The target is S-adenosylmethionine decarboxylase proenzyme from Bacillales.

Target sequence: MMEEYSTFGRHCAVDAWGIDFELINDAEFLKSRMVEAAEKSGAHVLSVQYKQFEPQGATVLVLLSESHLSIHTYPEKGFAALDCYTCGDTVDPEVAINYLLGILKPETAYPKLLKRGEGPIEIIR

Starting nanobody, numbered sequentially along the chain: QWQLVESGGGLVQAGGSLRLSCTASGFPVSTVGMGWYRQTAGNEREWVAFIFKNGQTIYADSVKGRFTISRDNAKNTVYLQMNSLKPEDTAVYYCAATRKTPSGSRPSNREYWGQGTPVTVSS

Co-folded model of the target and the binder:
Amino acid sequence: MMEEYSTFGRHCAVDAWGIDFELINDAEFLKSRMVEAAEKSGAHVLSVQYKQFEPQGATVLVLLSESHLSIHTYPEKGFAALDCYTCGDTVDPEVAINYLLGILKPETAYPKLLKRGEGPIEIIR
Amino acid sequence: QWQLVESGGGLVQAGGSLRLSCTASGFPVSTVGMGWYRQTAGNEREWVAFIFKNGQTIYADSVKGRFTISRDNAKNTVYLQMNSLKPEDTAVYYCAATRKTPSGSRPSNREYWGQGTPVTVSS
């Protein structure tokens, strides 16, 4: 009944290549930058879960009031998979993602933006 | 030897437009990621726009919808089209290129910078 219960959301997914090994093999660094990115987007951070893997690689999951922001890295390939899903239309998931891409400075990035929760999933770009 | 030379800066009234150019030598612009940064006095450089090797682009939220980065491979030049300029856009604008350093199991990147081109947006 109320607008606040809309199922609408936007989902930005990016595969990013050619990133410095040291940047994406540092889970503490990634955690801090992910929190910054979420806050820059106007999202509210609820909690963070993260793992530094052996021999390399990291995963960071940021739980937001608006849903989530995540990264999974393969430093030996210079690769990171990022995604940000935000419910409603007040927080733009691309803001957080682009903030992180500006820090990570990949050589190549493959973004997609999806509209969800209003019929079939739609690729906006 | 990789070199970047910016041009196109100047004085413009608010609401106006400018196009910055970054001409590269020593490498094809199509083979690397390139971007624009800007800097105001006493602050760190902030990224503005990037064009990745594959042609995808991203923008800082403050310029999205107003600025467009593009690449002309024949002229070996990357452009920043700046529309609807605001006094807050006043800065020195720098072009940067990201070079992937060859490595076996530890990929890394090195950045190359131009000298900067000043942009002033008056009210």

All structures and binding effects described here are computed, and none is measured.

The first candidate carries S105A in CDR3, where the binder's serine only grazes target F21 and E76. Engineered into the starting design, the replacement is predicted to preserve binding. The alanine stays in faint contact with target E76, suggesting that the hydroxyl contributes little. The starting design remains the parent, the best design so far on which each candidate is built.

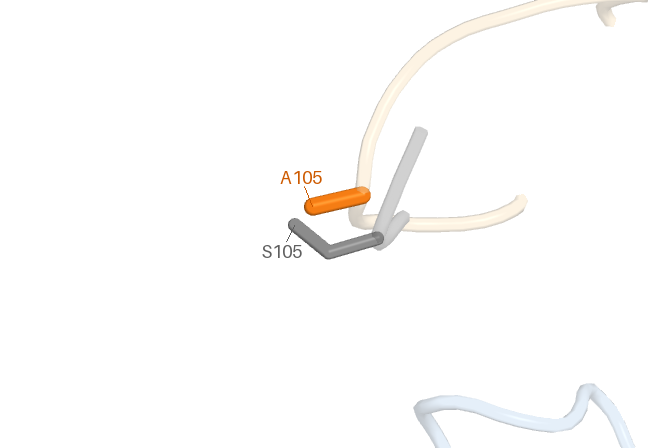
Close-up of S105A, with the old side chain gray and the new one orange; target residues, blue in these views, are too distant to appear here. Throughout, dashed lines are the polar contacts of just the one model drawn; the discussion ignores those that don't recur across predictions.

S108N enlarges a CDR3 serine that lightly brushes target D20. Note on S108N: it greatly weakens predicted affinity. The candidate has no reliable bound model, so contacts cannot explain the loss, though the loop may need a small residue here. The parent keeps S108.

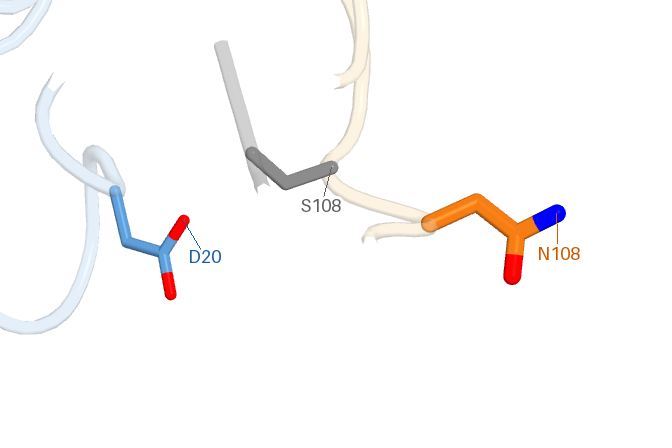
S108N laid onto the parent's pose, with target D20.

P107V replaces a CDR3 proline that rests against target F21 and E76 and shares a backbone hydrogen bond with F21. The predicted verdict on this variant: an improved binder. Valine keeps the hydrogen bond but gives up the packing. Elsewhere, binder K53 gains a salt bridge to target E107, and binder K100 gains hydrogen bonds to the backbone of target G18 and K105. Binder N54, Q56 and K64 lose links to target A109, P111 and D92, respectively. Removing the proline's constraint may let CDR3 settle more favorably. This candidate becomes the parent.

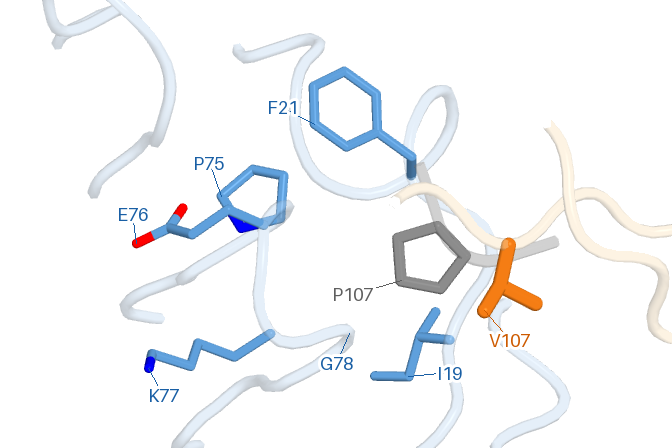
P107V with target I19, F21, P75, E76, K77 and G78.

Q56W puts tryptophan in CDR2, where the glutamine just reaches target A109 and P111. Against the target, Q56W is expected to make a far worse binder. No dependable complex emerges. The large, rigid indole may not fit where a flexible glutamine does, so light contact need not mean spare room. Q56 stays.

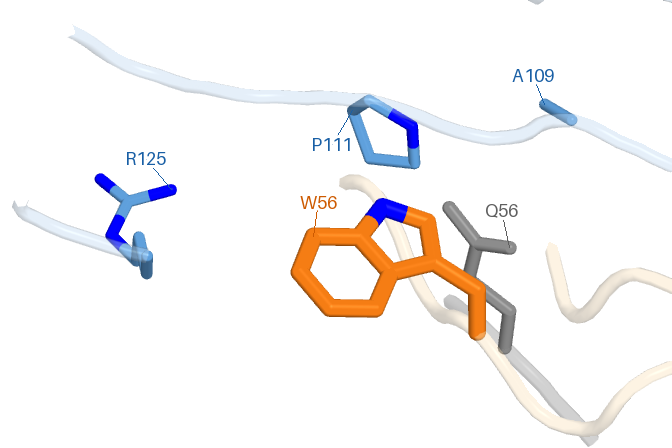
Q56W with target A109, P111 and R125.

K53Y changes the CDR2 lysine that lies against target E107 and forms a salt bridge with it. In the calculations, K53Y is predicted to weaken binding sharply. The binder's placement becomes uncertain. A plausible cause is that tyrosine offers neither the positive charge nor the slender shape with which lysine meets the glutamate. The parent is unchanged.

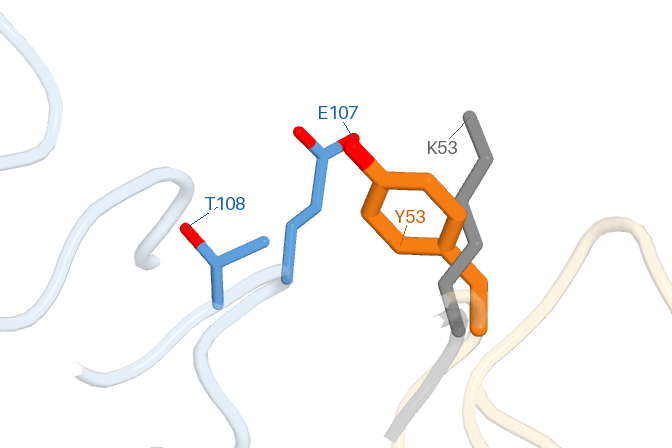
K53Y with target E107 and T108.

F52Y adds a hydroxyl to the CDR2 ring that sits on target P106 and A109. Built into the parent, it loosens modelled binding severely. There is no trustworthy bound structure to inspect. Because the phenyl ring meets nonpolar residues, the hydroxyl may be buried without a partner or may crowd the site. F52 is retained.

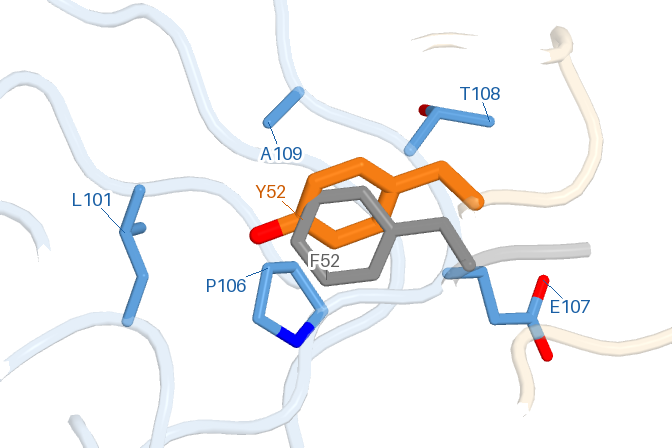
F52Y with target L101, P106, E107, T108 and A109.

K53R keeps the positive charge at the binder position that packs and pairs with target E107. Note on K53R: it weakens predicted affinity. Arginine still forms the salt bridge and shows a backbone hydrogen bond with E107, but the packing is gone. Taken with the larger loss for tyrosine, this suggests that charge helps and that lysine's shape matters too. The lysine stays.

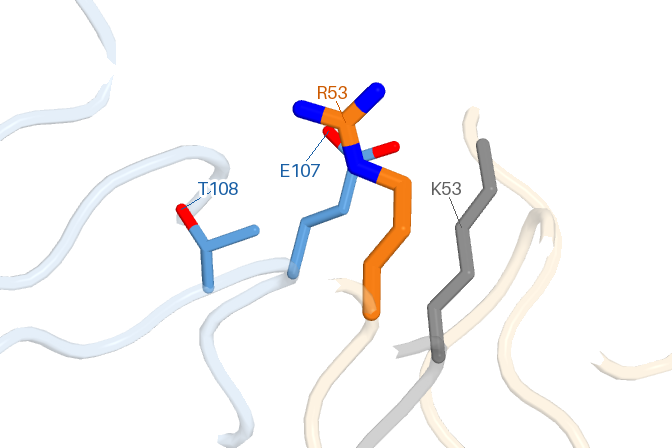
K53R with target E107 and T108.

I58F replaces a CDR2 isoleucine nestled against N98 and L101 on a target helix. The computed verdict on this variant: a badly impaired binder. It cannot be placed on the target with confidence. Both side chains are hydrophobic, so shape is the likelier problem, with a long, flat ring fitting the helix less well than a compact, branched chain. The parent keeps I58.

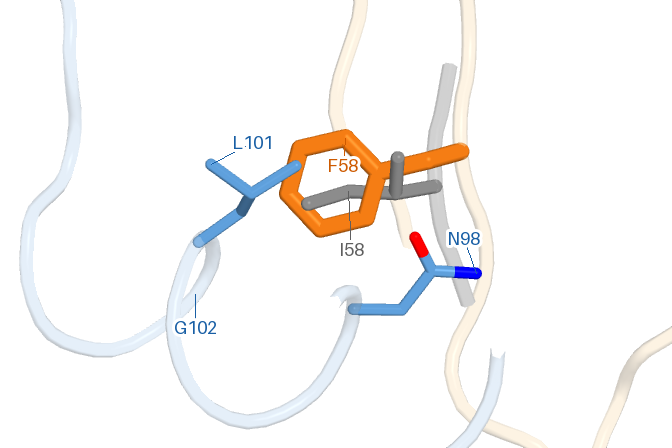
I58F with target N98, L101 and G102.

F52E puts a carboxylate in place of the binder ring that covers target P106 and A109. Against the target, F52E makes for a much worse binder in the prediction. No convincing binding arrangement is found. Glutamate probably sacrifices the nonpolar contact while bringing a negative charge close to target E107. The replacement is dropped.

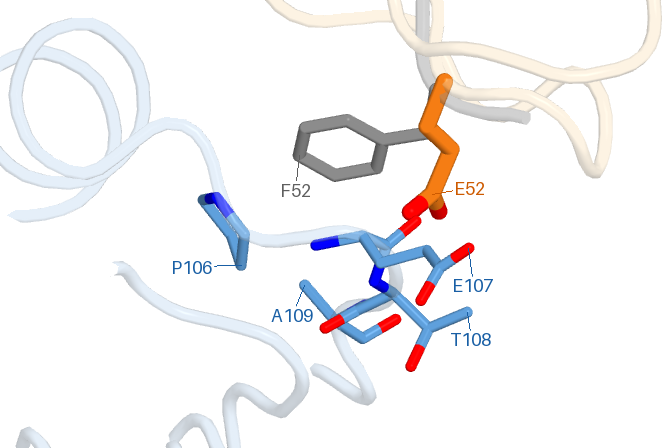
F52E laid onto the parent's pose, with target P106, E107, T108 and A109.

N109S shortens a CDR3 asparagine that leans on target D20 and hydrogen bonds to it through the binder backbone. The calculations predict that N109S strengthens binding. Serine keeps the backbone bond and adds a side-chain hydrogen bond to D20. Binder K100 also gains a salt bridge with D20, and binder Q56 regains its packing with target P111. Packing is lost between binder F50 and target K105, and between binder K100 and target G18. The small hydroxyl side chain seems to suit the aspartate while leaving the lysine room to approach. N109S joins P107V in the parent.

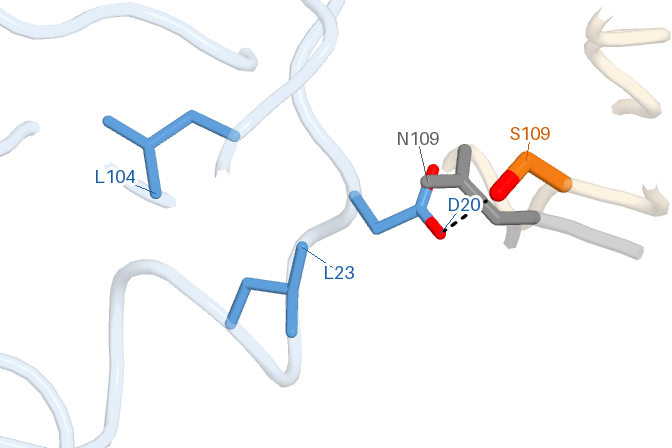
N109S with target D20, L23 and L104.

F52H places an imidazole where the parent's phenylalanine now contacts target L101, P106 and A109. Introduced into the parent, it is predicted to loosen binding greatly. The model does not settle on a reliable complex. Tyrosine, glutamate and histidine differ in size and charge, but all add polarity, which suggests that this patch needs a nonpolar partner. F52 stays.

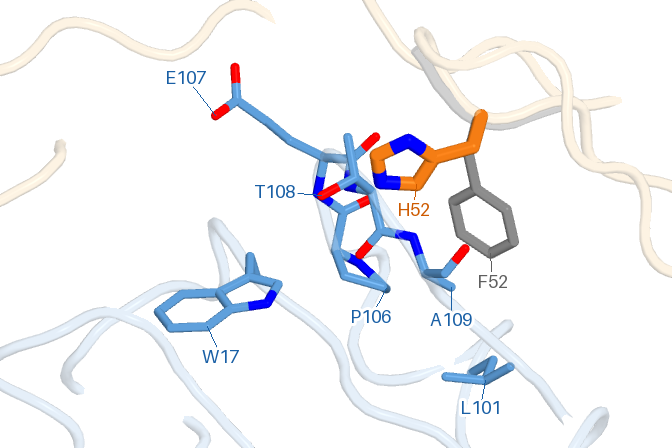
F52H laid onto the parent's pose, with target W17, L101, P106, E107, T108 and A109.

S105G removes the side chain of a CDR3 serine that only skims target E76. Note on S105G: it improves predicted affinity. Glycine's own contact with E76 is just as slight, but nearby binder V107 now packs against target I19 and D20. Since alanine made no difference in the starting design, the gain probably comes from glycine's backbone freedom rather than from losing the hydroxyl, although the two were tried in different parents. S105G is carried forward.

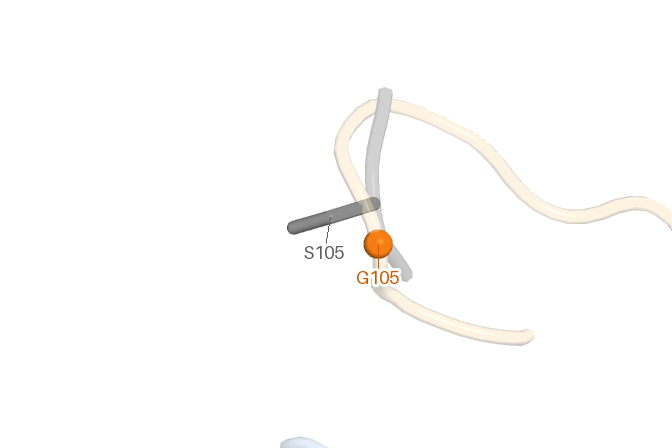
S105G, with no target residue near enough to draw.

S109R brings a long, positive side chain to the binder position whose serine hydrogen bonds to target D20. The predicted verdict on this variant: a severely impaired binder. Its bound geometry is unresolved. Arginine could in principle pair with the aspartate, but the preference for serine over both asparagine and arginine suggests that space is limited. The parent keeps S109.

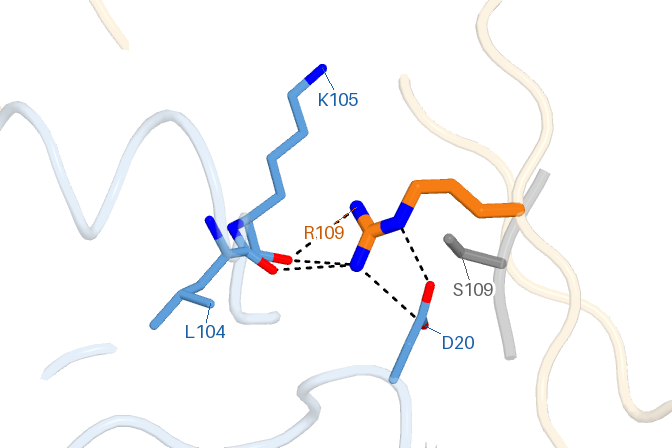
S109R with target D20, L104 and K105.

P102Y replaces a CDR3 proline that has no lasting contact with the target. Against the target, P102Y is expected to make a better binder. The tyrosine lies against target E107 and hydrogen bonds to it, while binder V107 gains packing with target G18. The ring and hydroxyl likely help by reaching a glutamate that proline could not, and a freer backbone may contribute. This candidate is the new parent.

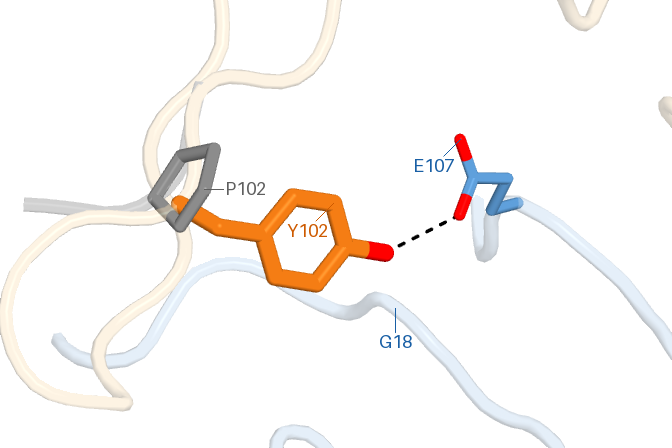
P102Y with target G18 and E107.

G33L adds a side chain in CDR1, where the glycine makes no consistent target contact. In the calculations, G33L is predicted to strengthen binding. Leucine rests against target K105, and binder F52 gains packing with target E107. Lysine has a long hydrocarbon stem beneath its charge, which probably gives the leucine a nonpolar surface to cover. G33L enters the parent.

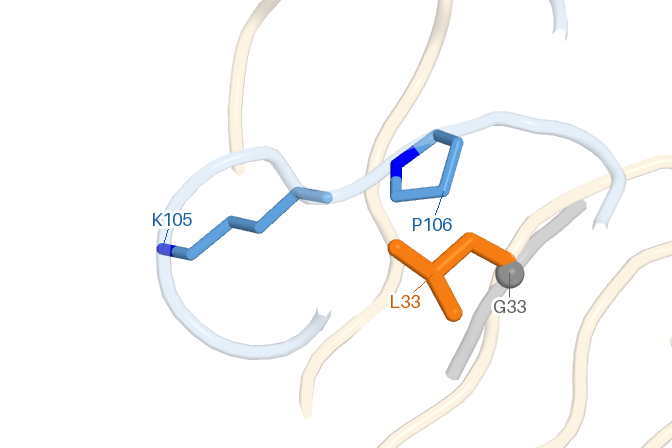
G33L with target K105 and P106.

Y59H exchanges a CDR2 tyrosine that has only glancing contact with target N98. Engineered into the parent, it leaves modelled binding about the same. Histidine is similarly peripheral, and binder K64 loses its salt bridge to target E94 at no evident net cost. Neither ring appears to contribute much. The parent keeps Y59.

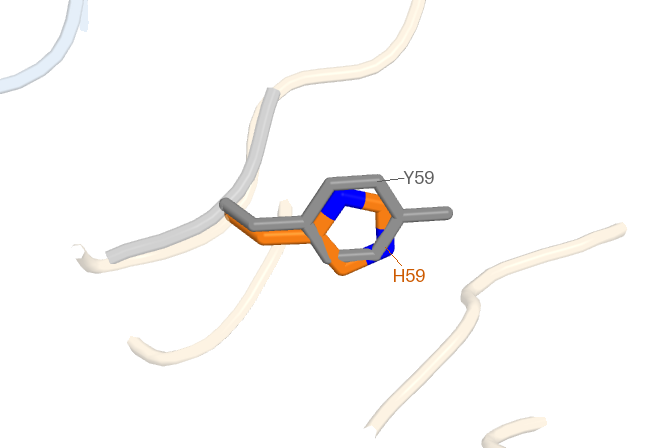
Y59H, with no target residue near enough to draw.

The best design is the parent carrying G33L, P102Y, S105G, P107V and N109S. It is predicted to bind far better than the start, and its interface is modelled with confidence.

Final sequence: QWQLVESGGGLVQAGGSLRLSCTASGFPVSTVLMGWYRQTAGNEREWVAFIFKNGQTIYADSVKGRFTISRDNAKNTVYLQMNSLKPEDTAVYYCAATRKTYSGGRVSSREYWGQGTPVTVSS

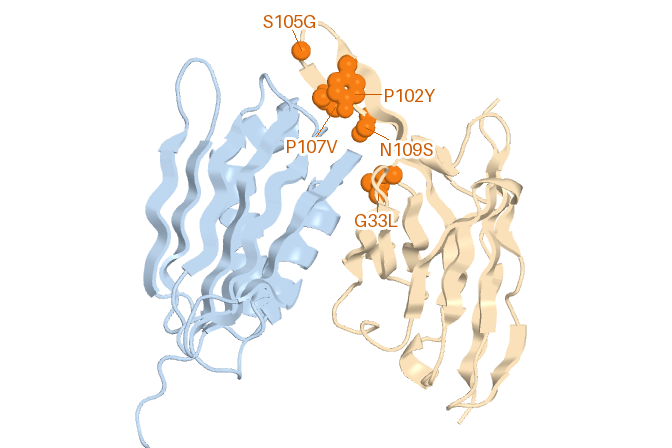
The whole final complex, with the target pale blue, the binder pale orange and the side chains that differ from the start as orange spheres.

The predictions favor a binder whose CDR2 closely fits the target from the helix at N98 through the strand at P111. Binder position 52 prefers a nonpolar phenyl ring against target P106, E107 and A109. Position 58 prefers compact isoleucine against target N98 and L101, and position 53 prefers lysine beside target E107. Binder W47, N54 and Q56 extend this surface. Target K105 is met by nonpolar binder L33 and F50, a hydrogen bond from Y37 and a salt bridge from E111, though only position 33 is varied among these.

In CDR3, the predictions favor glycine at 105 and valine at 107, with the valine lying along target G18 to D20 and bonding to the backbone of F21. They also favor small serines at binder 108 and 109 near target D20, and a tyrosine at 102 that reaches target E107. Binder K100 ties these regions together through target G18, D20 and K105.

The changes to avoid, by these predictions, are polar residues at binder 52, tyrosine or arginine at 53, and extra bulk at 56, 58, 108 or 109. In this series, larger side chains improve predicted binding only at 33 and 102, where the original residues do not steadily touch the target.